# Shaping a nanobody against a UrcA family protein

The starting design is a 121-residue nanobody that sits across the helices and loops of a UrcA family protein from Alphaproteobacteria.

Target: MKKTVLLAGALLASLQSHAVTAQSLPRYDVKAHCREVAAFGGAFSESTMDGCMQMEQSAYDQLKRTFPDLSASMRKHCDEVASFGGHGSYSTLQGCIQMEQSSARRNAGTEFKY

Starting nanobody: QVQLVESGGGLVQAGGSLRLSCAASGYNISIMNLGWFRQAPGKEREGVAAMLSLSGLLLYADSVKGRFTISRDKGKNTVYLQMDSLKPEDTATYYCAALKNSLVDGKPEQWGQGTQVTVSS

Computed backbone of the complex, before any changes:
């Protein structure tokens, strides 16, 4: 009885965590972003629109799982980078996060040499 | 502050090739969105190619697809435009520009001075 109640509580907490995770990811106007991409150079390209939307969906789906586990400062920084002066892009957000994480790993191992 | 300097323009016969260079100083091109634009006399400036560095996306105007290639050398902090199978219609002043996240009639944060490309028949 006590074990079953504790397991149910843990499952509910896990479900709540997943729901909060989805709600905390910034909401970008992906269609507006991809329309700009597809219209680059004048003529609108349906194949470019489709490719852009697929890239954004893939980045979004990956970010849903990982974004809430990032530090608040990294979330804020990369959201600003990805959305400044435009509609926002999940592929740009993902690229910012990957670069920041890679740089953090290098900085942890770097010694300045006098 | 980013400084952008284009080079590599010139006079070439139709069907020929040129490679334009855009040297960027004071900025890391690995995180900078960069584009090539062109303007023929009496015409509006138009986008030719763009590199959205953080997303990894490369874009081309339909009129240059398959003929032009944007690339970069991170070690030289330089972006290139390889122009093959040149046509007289490609005659223009070519500009390198630093881009915001928006591409629509966007005012780039900075333009280079431009380099002239002239393609003769």
């Amino acid at each position: 009885m006590k074990k079953t109640v504790l397991l149910a509580g843990a499952l509910l907490a896990s479900l709540q965590s997943h729901a909060v995770t989805a709600q905390s990811l910034p909401r970008y106007d992906v269609k507006a972003h991809c329309r700009e991409v597809a219209a680059f150079g004048g003529a609108f390209s349906e194949s470019t629109m489709d490719g852009c939307m697929q890239m954004e969906q893939s980045a979004y789906d990956q970010l849903k799982r990982t974004f809430p586990d990032l530090s608040a400062s990294m979330r804020k920084h990369c959201d600003e980078v990805a959305s400044f002066g435009g509609h926002g892009s999940y592929s740009t957000l993902q690229g910012c996060i990957q670069m920041e994480q890679s740089s953090a790993r290098r900085n942890a191992g770097t010694e300045f040499k006098y | 502050q980013v400084q952008l300097v284009e080079s590599g323009g010139g006079l070439v016969q139709a069907g020929g090739s040129l490679r334009l260079s855009c040297a960027a100083s004071g900025y890391n091109i690995s995180i900078m969105n960069l584009g090539w634009f062109r303007q023929a006399p009496g015409k509006e400036r138009e986008g030719v190619a763009a590199m959205l560095s953080l997303s990894g996306l490369l874009l081309y105007a339909d009129s240059v697809k398959g003929r032009f290639t944007i690339s970069r050398d991170k070690g030289k902090n330089t972006v290139y435009l390889q122009m093959d199978s040149l046509k007289p219609e490609d005659t223009a002043t070519y500009y390198c520009a630093a881009l915001k996240n928006s591409l629509v009639d966007g005012k780039p944060e900075q333009w280079g001075q431009g380099t002239q490309v002239t393609v003769s028949s």

Every structure and outcome here comes from computation, and no binding has been measured. Residues are numbered sequentially along each chain, without an antibody scheme.

The nanobody's CDR2 loop rests L54 against the target's T92, G95, C96 and M99, and lays L57 and L59 over a second patch formed by V37 and F40. From CDR1, I31 reaches the target's M99. CDR3 supplies hydrogen bonds: N101 to the target backbone at V81, A82 and F84, and S102 and L103 to the target's E36. Each design is compared with the parent sequence, the best one so far. Substitutions are always in the nanobody.

1. What comes of K to T at position 100, V to L at 104 and P to V at 108, all in CDR3? The design ranks better and becomes the parent sequence. K100 touches the target's G85, while the compact T100 touches F84 as well. L104 stays against the target's E36, and position 108 has no stable contact either way. Nearby, the nanobody's L103 picks up the target's F40 and its E109 picks up F84, though S102 gives up a backbone hydrogen bond to G85. Covering more aromatic surface may be the benefit, but no single substitution can be credited.

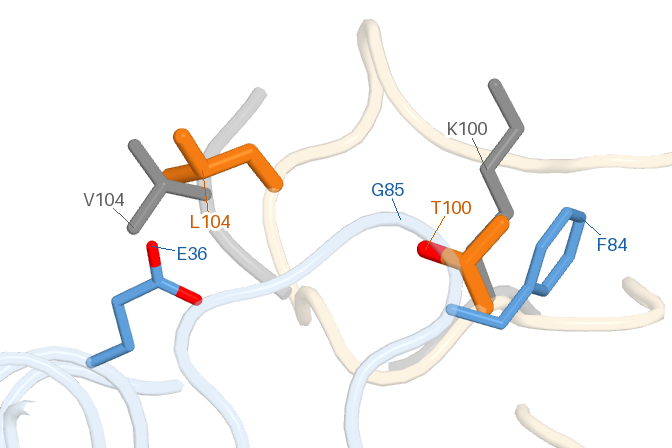
K100T and V104L beside the target's E36, F84 and G85, with old side chains in gray, new ones in orange and target residues in blue. Only one of the repeated predictions is pictured each time, with dashes for its possible hydrogen bonds; some don't hold up in repeat predictions, and the text doesn't count them.

2. How does the nanobody take L to F at position 54 with N to H at 101? It scores far below the parent sequence, and no reliable binding pose emerges. The parent's L54 nestles against a target helix, and its N101 hydrogen-bonds to the target backbone. Either ring could be too bulky for its site.

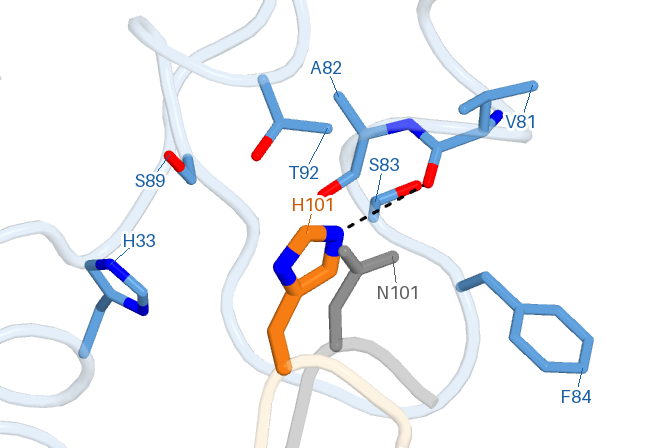
N101H with the target's H33, V81, A82, S83, F84, S89 and T92.

3. What about L to Y at position 54, S to L at 55 and L to N at 104? This design ranks far worse, and its placement on the target is uncertain. In the parent, L54 and S55 lie along the target helix from S91 to M99, and L104 touches E36. Enlarging two neighbors may crowd that helix, although the change at 104 could also contribute.

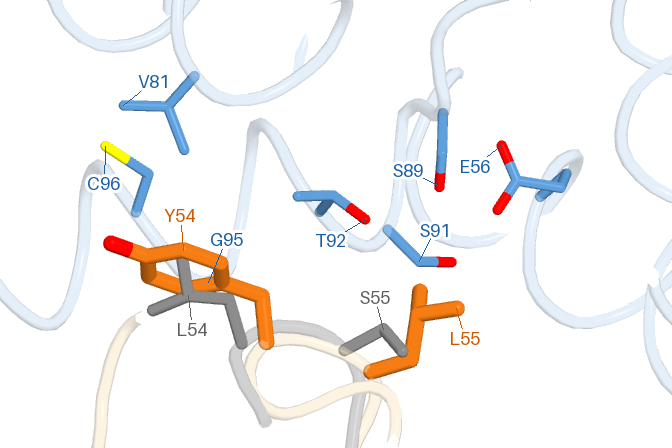
L54Y and S55L with the target's E56, V81, S89, S91, T92, G95 and C96.

4. What does A to Y at position 50 in CDR2 do? It is predicted to diminish binding sharply. Alanine and tyrosine both touch the target's F40, so the ring finds no new partner, and a contact with the target's E36 shifts from the nanobody's L104 to L103. These small changes do not explain so large a drop, though the space beside F40 may simply suit a small side chain.

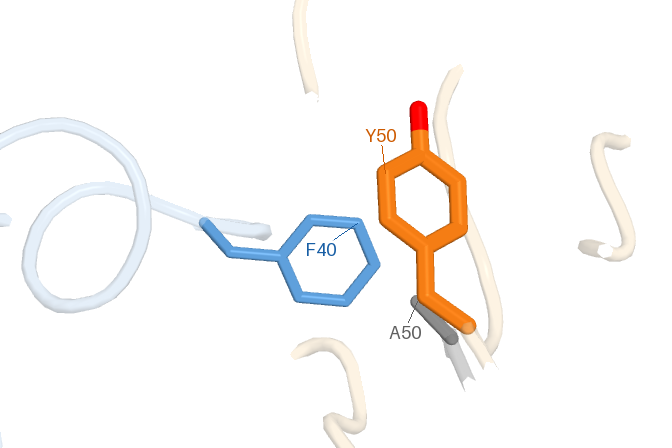
A50Y next to the target's F40.

5. How do L to R at position 54, L to F at 59 and N to D at 101 fare together? They are predicted to be very harmful, leaving no trustworthy pose. Arginine brings charge to the largely nonpolar site of L54, and phenylalanine adds bulk where L59 meets the target's V37 and F40. Aspartate matches asparagine in size but cannot donate side-chain hydrogen bonds to backbone carbonyls. Any of these could be responsible.

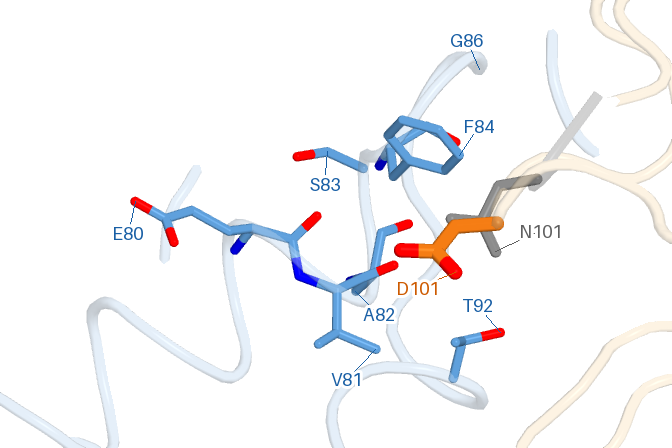
N101D, laid onto the parent's pose, with the target's E80, V81, A82, S83, F84, G86 and T92.

6. What follows from T to I at position 100 and N to L at 101? The pair scores far below the parent sequence, with no dependable model of the complex. Both substitutions remove polar groups facing the target loop around F84 and G85. Leucine cannot make the side-chain hydrogen bonds of N101, which is a plausible cause.

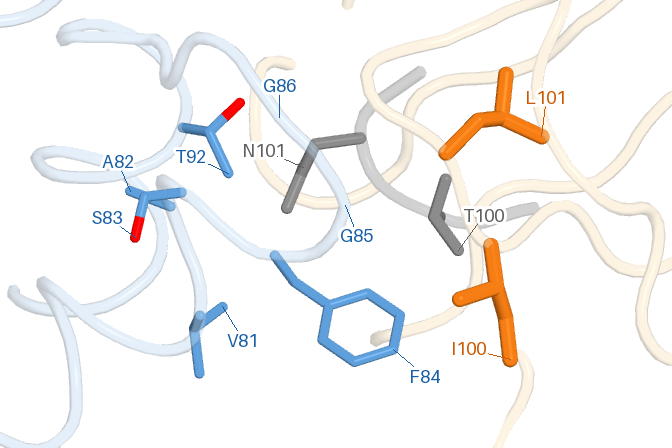
N101L and T100I with the target's V81, A82, S83, F84, G85, G86 and T92.

7. What is the effect of S to G at position 55? The design ranks far worse. Serine rests on the target's S91, whereas glycine holds no lasting contact. The nanobody's L54 also loses T92 and C96, and its L104 loses E36, while I29 and M32 in CDR1 gain contacts with the target's V81, T92 and G95. The pose appears to shift, perhaps because serine helps hold CDR2 in place.

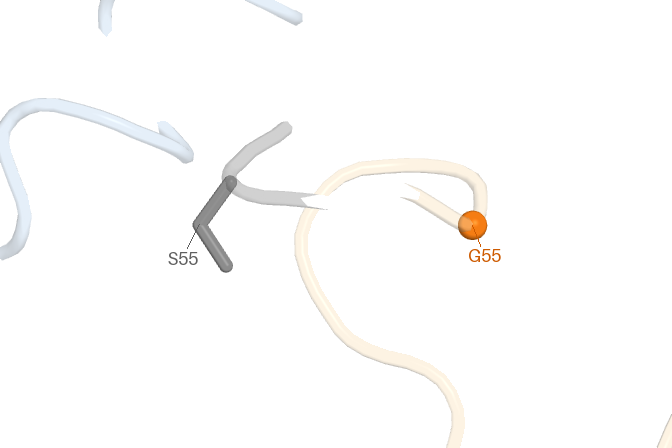
S55G, with the parent nanobody laid onto the new pose and no target residue close enough to draw.

8. How does the interface respond to N to R at position 101 and L to R at 103? Predicted binding is greatly diminished. R101 keeps none of the asparagine's hydrogen bonds, and R103 trades the target's E36, V37 and F40 for G86. The nanobody's S102 loses its hydrogen bond to E36 too, and A61 comes away from the target's G41. Long, charged side chains seem poorly matched to these sites, even with an acidic target residue nearby.

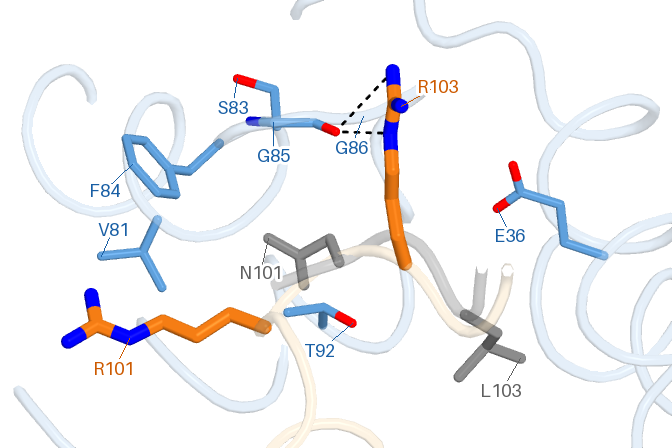
N101R and L103R with the target's E36, V81, S83, F84, G85, G86 and T92.

9. Where do S to H at position 55 and T to Y at 100 lead? The design falls far below the parent sequence and cannot be placed with confidence. Two small side chains, one against the target's S91 and the other against F84 and G85, become rings. Crowding at either site is a reasonable guess.

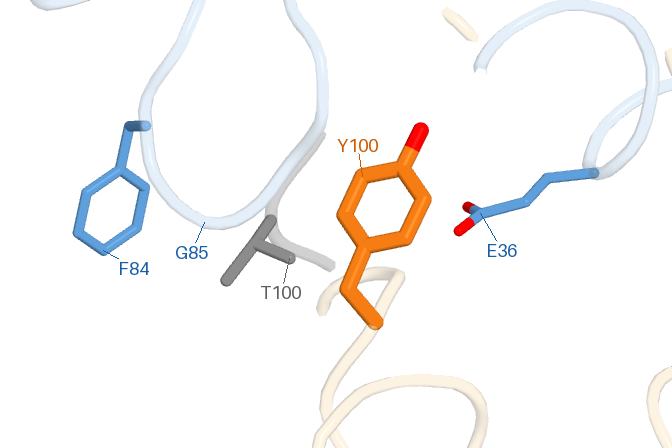
T100Y, laid onto the parent's pose, with the target's E36, F84 and G85.

10. What happens with E to L at position 109 in CDR3? The substitution is predicted to be helpful and is carried forward. Both side chains touch the target's F84, but leucine offers that ring a nonpolar surface in place of a charge, which is likely the better match. The nanobody's T100 also gains a hydrogen bond to the target backbone at G85.

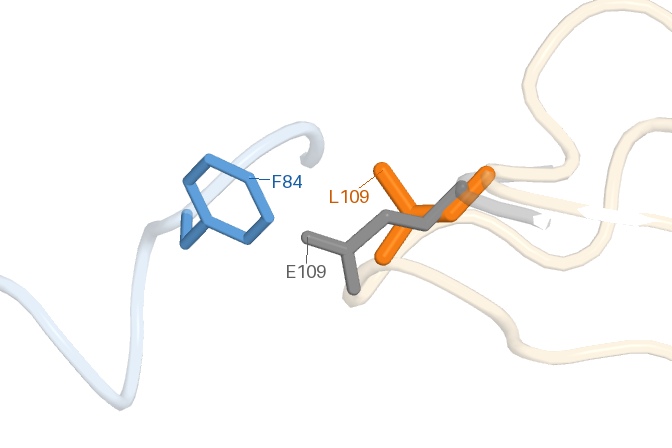
E109L next to the target's F84.

11. How does a design with L to M at position 52, L to Y at 59 and N to L at 101 compare? It ranks far worse. Position 52 loses its faint contact with the target's V37, and Y59 keeps V37 but loses F40. L101 touches the target's A82, G88, S89 and T92 and keeps the backbone-to-backbone bond with F84, but lacks asparagine's side-chain hydrogen bonds. The nanobody's T100 and L103 lose hydrogen bonds as well. New ones form from its G47, D62 and K65 to the target's F40, S45 and T48, but apparently do not compensate.

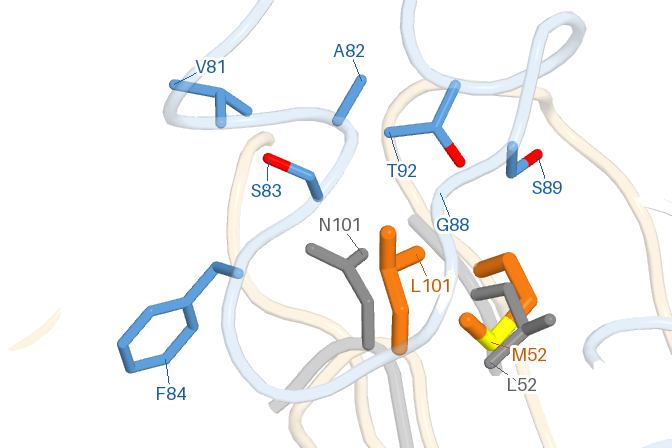
N101L and L52M with the target's V81, A82, S83, F84, G88, S89 and T92.

12. What do M to Q at position 32 in CDR1 and D to P at 105 in CDR3 bring? Together they are predicted to boost binding, and both join the parent sequence. Neither position has a persistent target contact before or after, so the contacts offer no explanation. Proline might stiffen CDR3, but its effect cannot be separated from glutamine's.

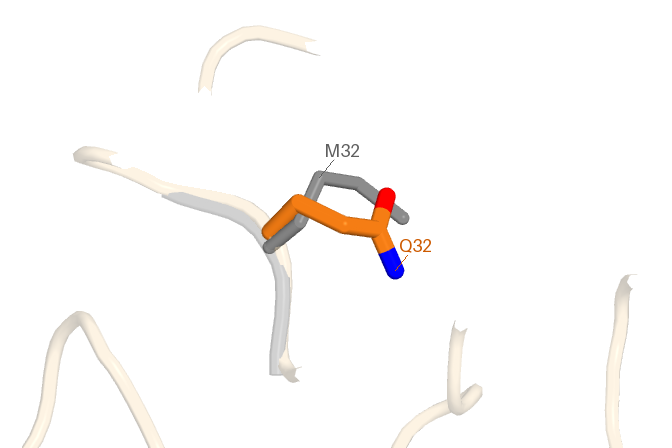
M32Q, with no target residue close enough to draw.

13. Does S to G at position 30 in CDR1 matter? It is predicted to be harmless but no help, so the parent sequence stands. Serine rests against the target's M99 and glycine only grazes it, suggesting that this contact contributes little.

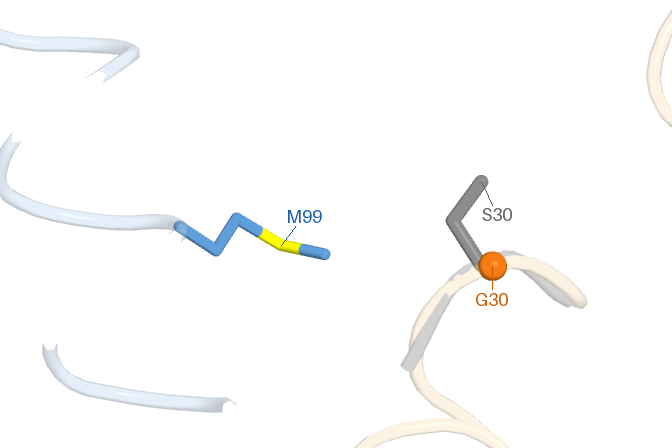
S30G next to the target's M99.

14. How does L to I at position 54 turn out? It scores below the parent sequence. Isoleucine keeps the target's T92, G95 and C96 but no longer reaches M99. The two side chains are equally large and similarly nonpolar, so shape is the likely difference: isoleucine branches closer to the backbone.

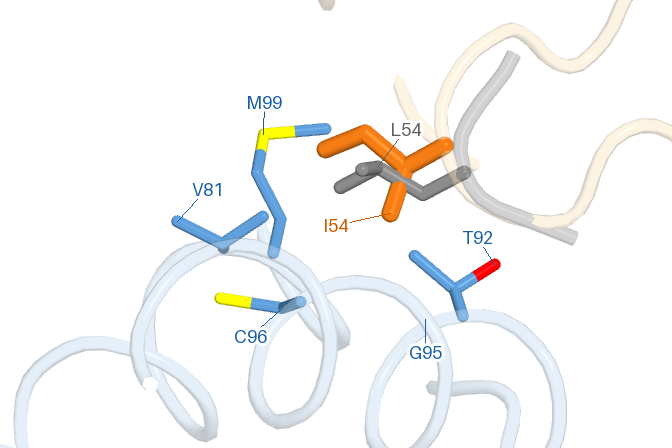
L54I with the target's V81, T92, G95, C96 and M99.

15. And the same substitution, L to I, at position 59? The design ranks about level with the parent sequence and is not kept. Isoleucine covers the target's V37 and F40 just as leucine does, and the nanobody's K65 adds a hydrogen bond to the target's T48 with no evident benefit. This site seems less particular about branching than that of position 54.

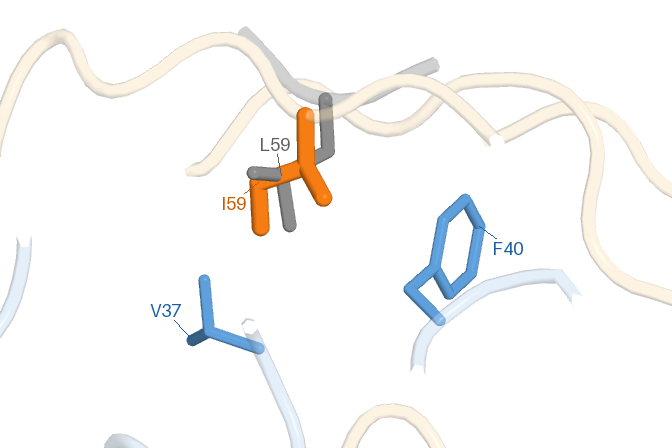
L59I with the target's V37 and F40.

16. What results from S to R at position 55, N to W at 101 and L to I at 103? The design ranks far worse, and no convincing pose is found. Much larger side chains replace the serine beside the target's S91 and the asparagine bonded to its backbone, while the leucine on V37 and F40 changes shape. The added bulk is a likely culprit, but none of the three is tested alone.

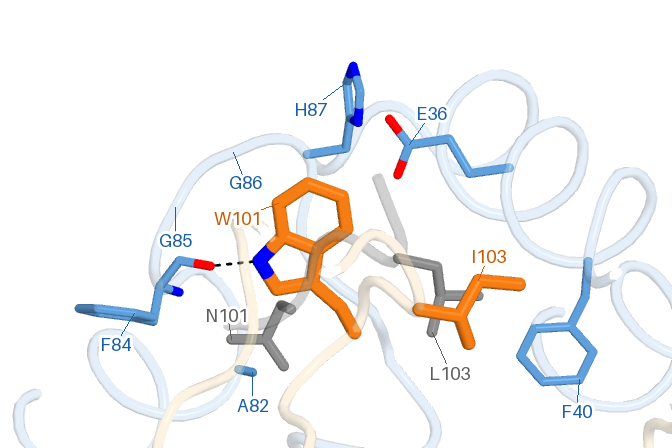
N101W and L103I with the target's E36, F40, A82, F84, G85, G86 and H87.

The best design overall is design 12, which carries M32Q, K100T, V104L, D105P, P108V and E109L. It ranks far better than the start, and its interface is predicted with confidence.

Final nanobody: QVQLVESGGGLVQAGGSLRLSCAASGYNISIQNLGWFRQAPGKEREGVAAMLSLSGLLLYADSVKGRFTISRDKGKNTVYLQMDSLKPEDTATYYCAALTNSLLPGKVLQWGQGTQVTVSS

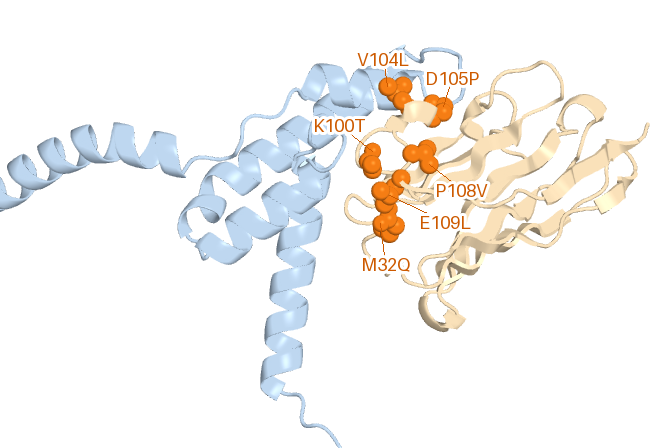
The final complex, with the target in pale blue, the nanobody in pale orange and side chains that differ from the start as orange spheres.

For this target, the predictions favor aliphatic side chains on the nonpolar patches, together with hydrogen bonds to exposed backbone. The nanobody's position 54 does best with leucine, spanning the target's T92, G95, C96 and M99, with serine beside it at 55. The target's V37 and F40 are covered by L103 and by leucine or isoleucine at 59, with a small alanine at 50 against F40.

In CDR3, the predictions favor asparagine at 101, bonded to the target backbone at V81, A82 and F84. Every design that replaces it ranks far worse, though each also carries other substitutions. The nanobody's S102 and the backbone of L103 hold the target's E36, while the target's F84 suits a compact T100 and leucine over glutamate at 109. The choices to avoid are tyrosine at 50, glycine at 55 and isoleucine at 54, and, on the less direct evidence of combined substitutions, rings or arginine at 54, 55 and 101.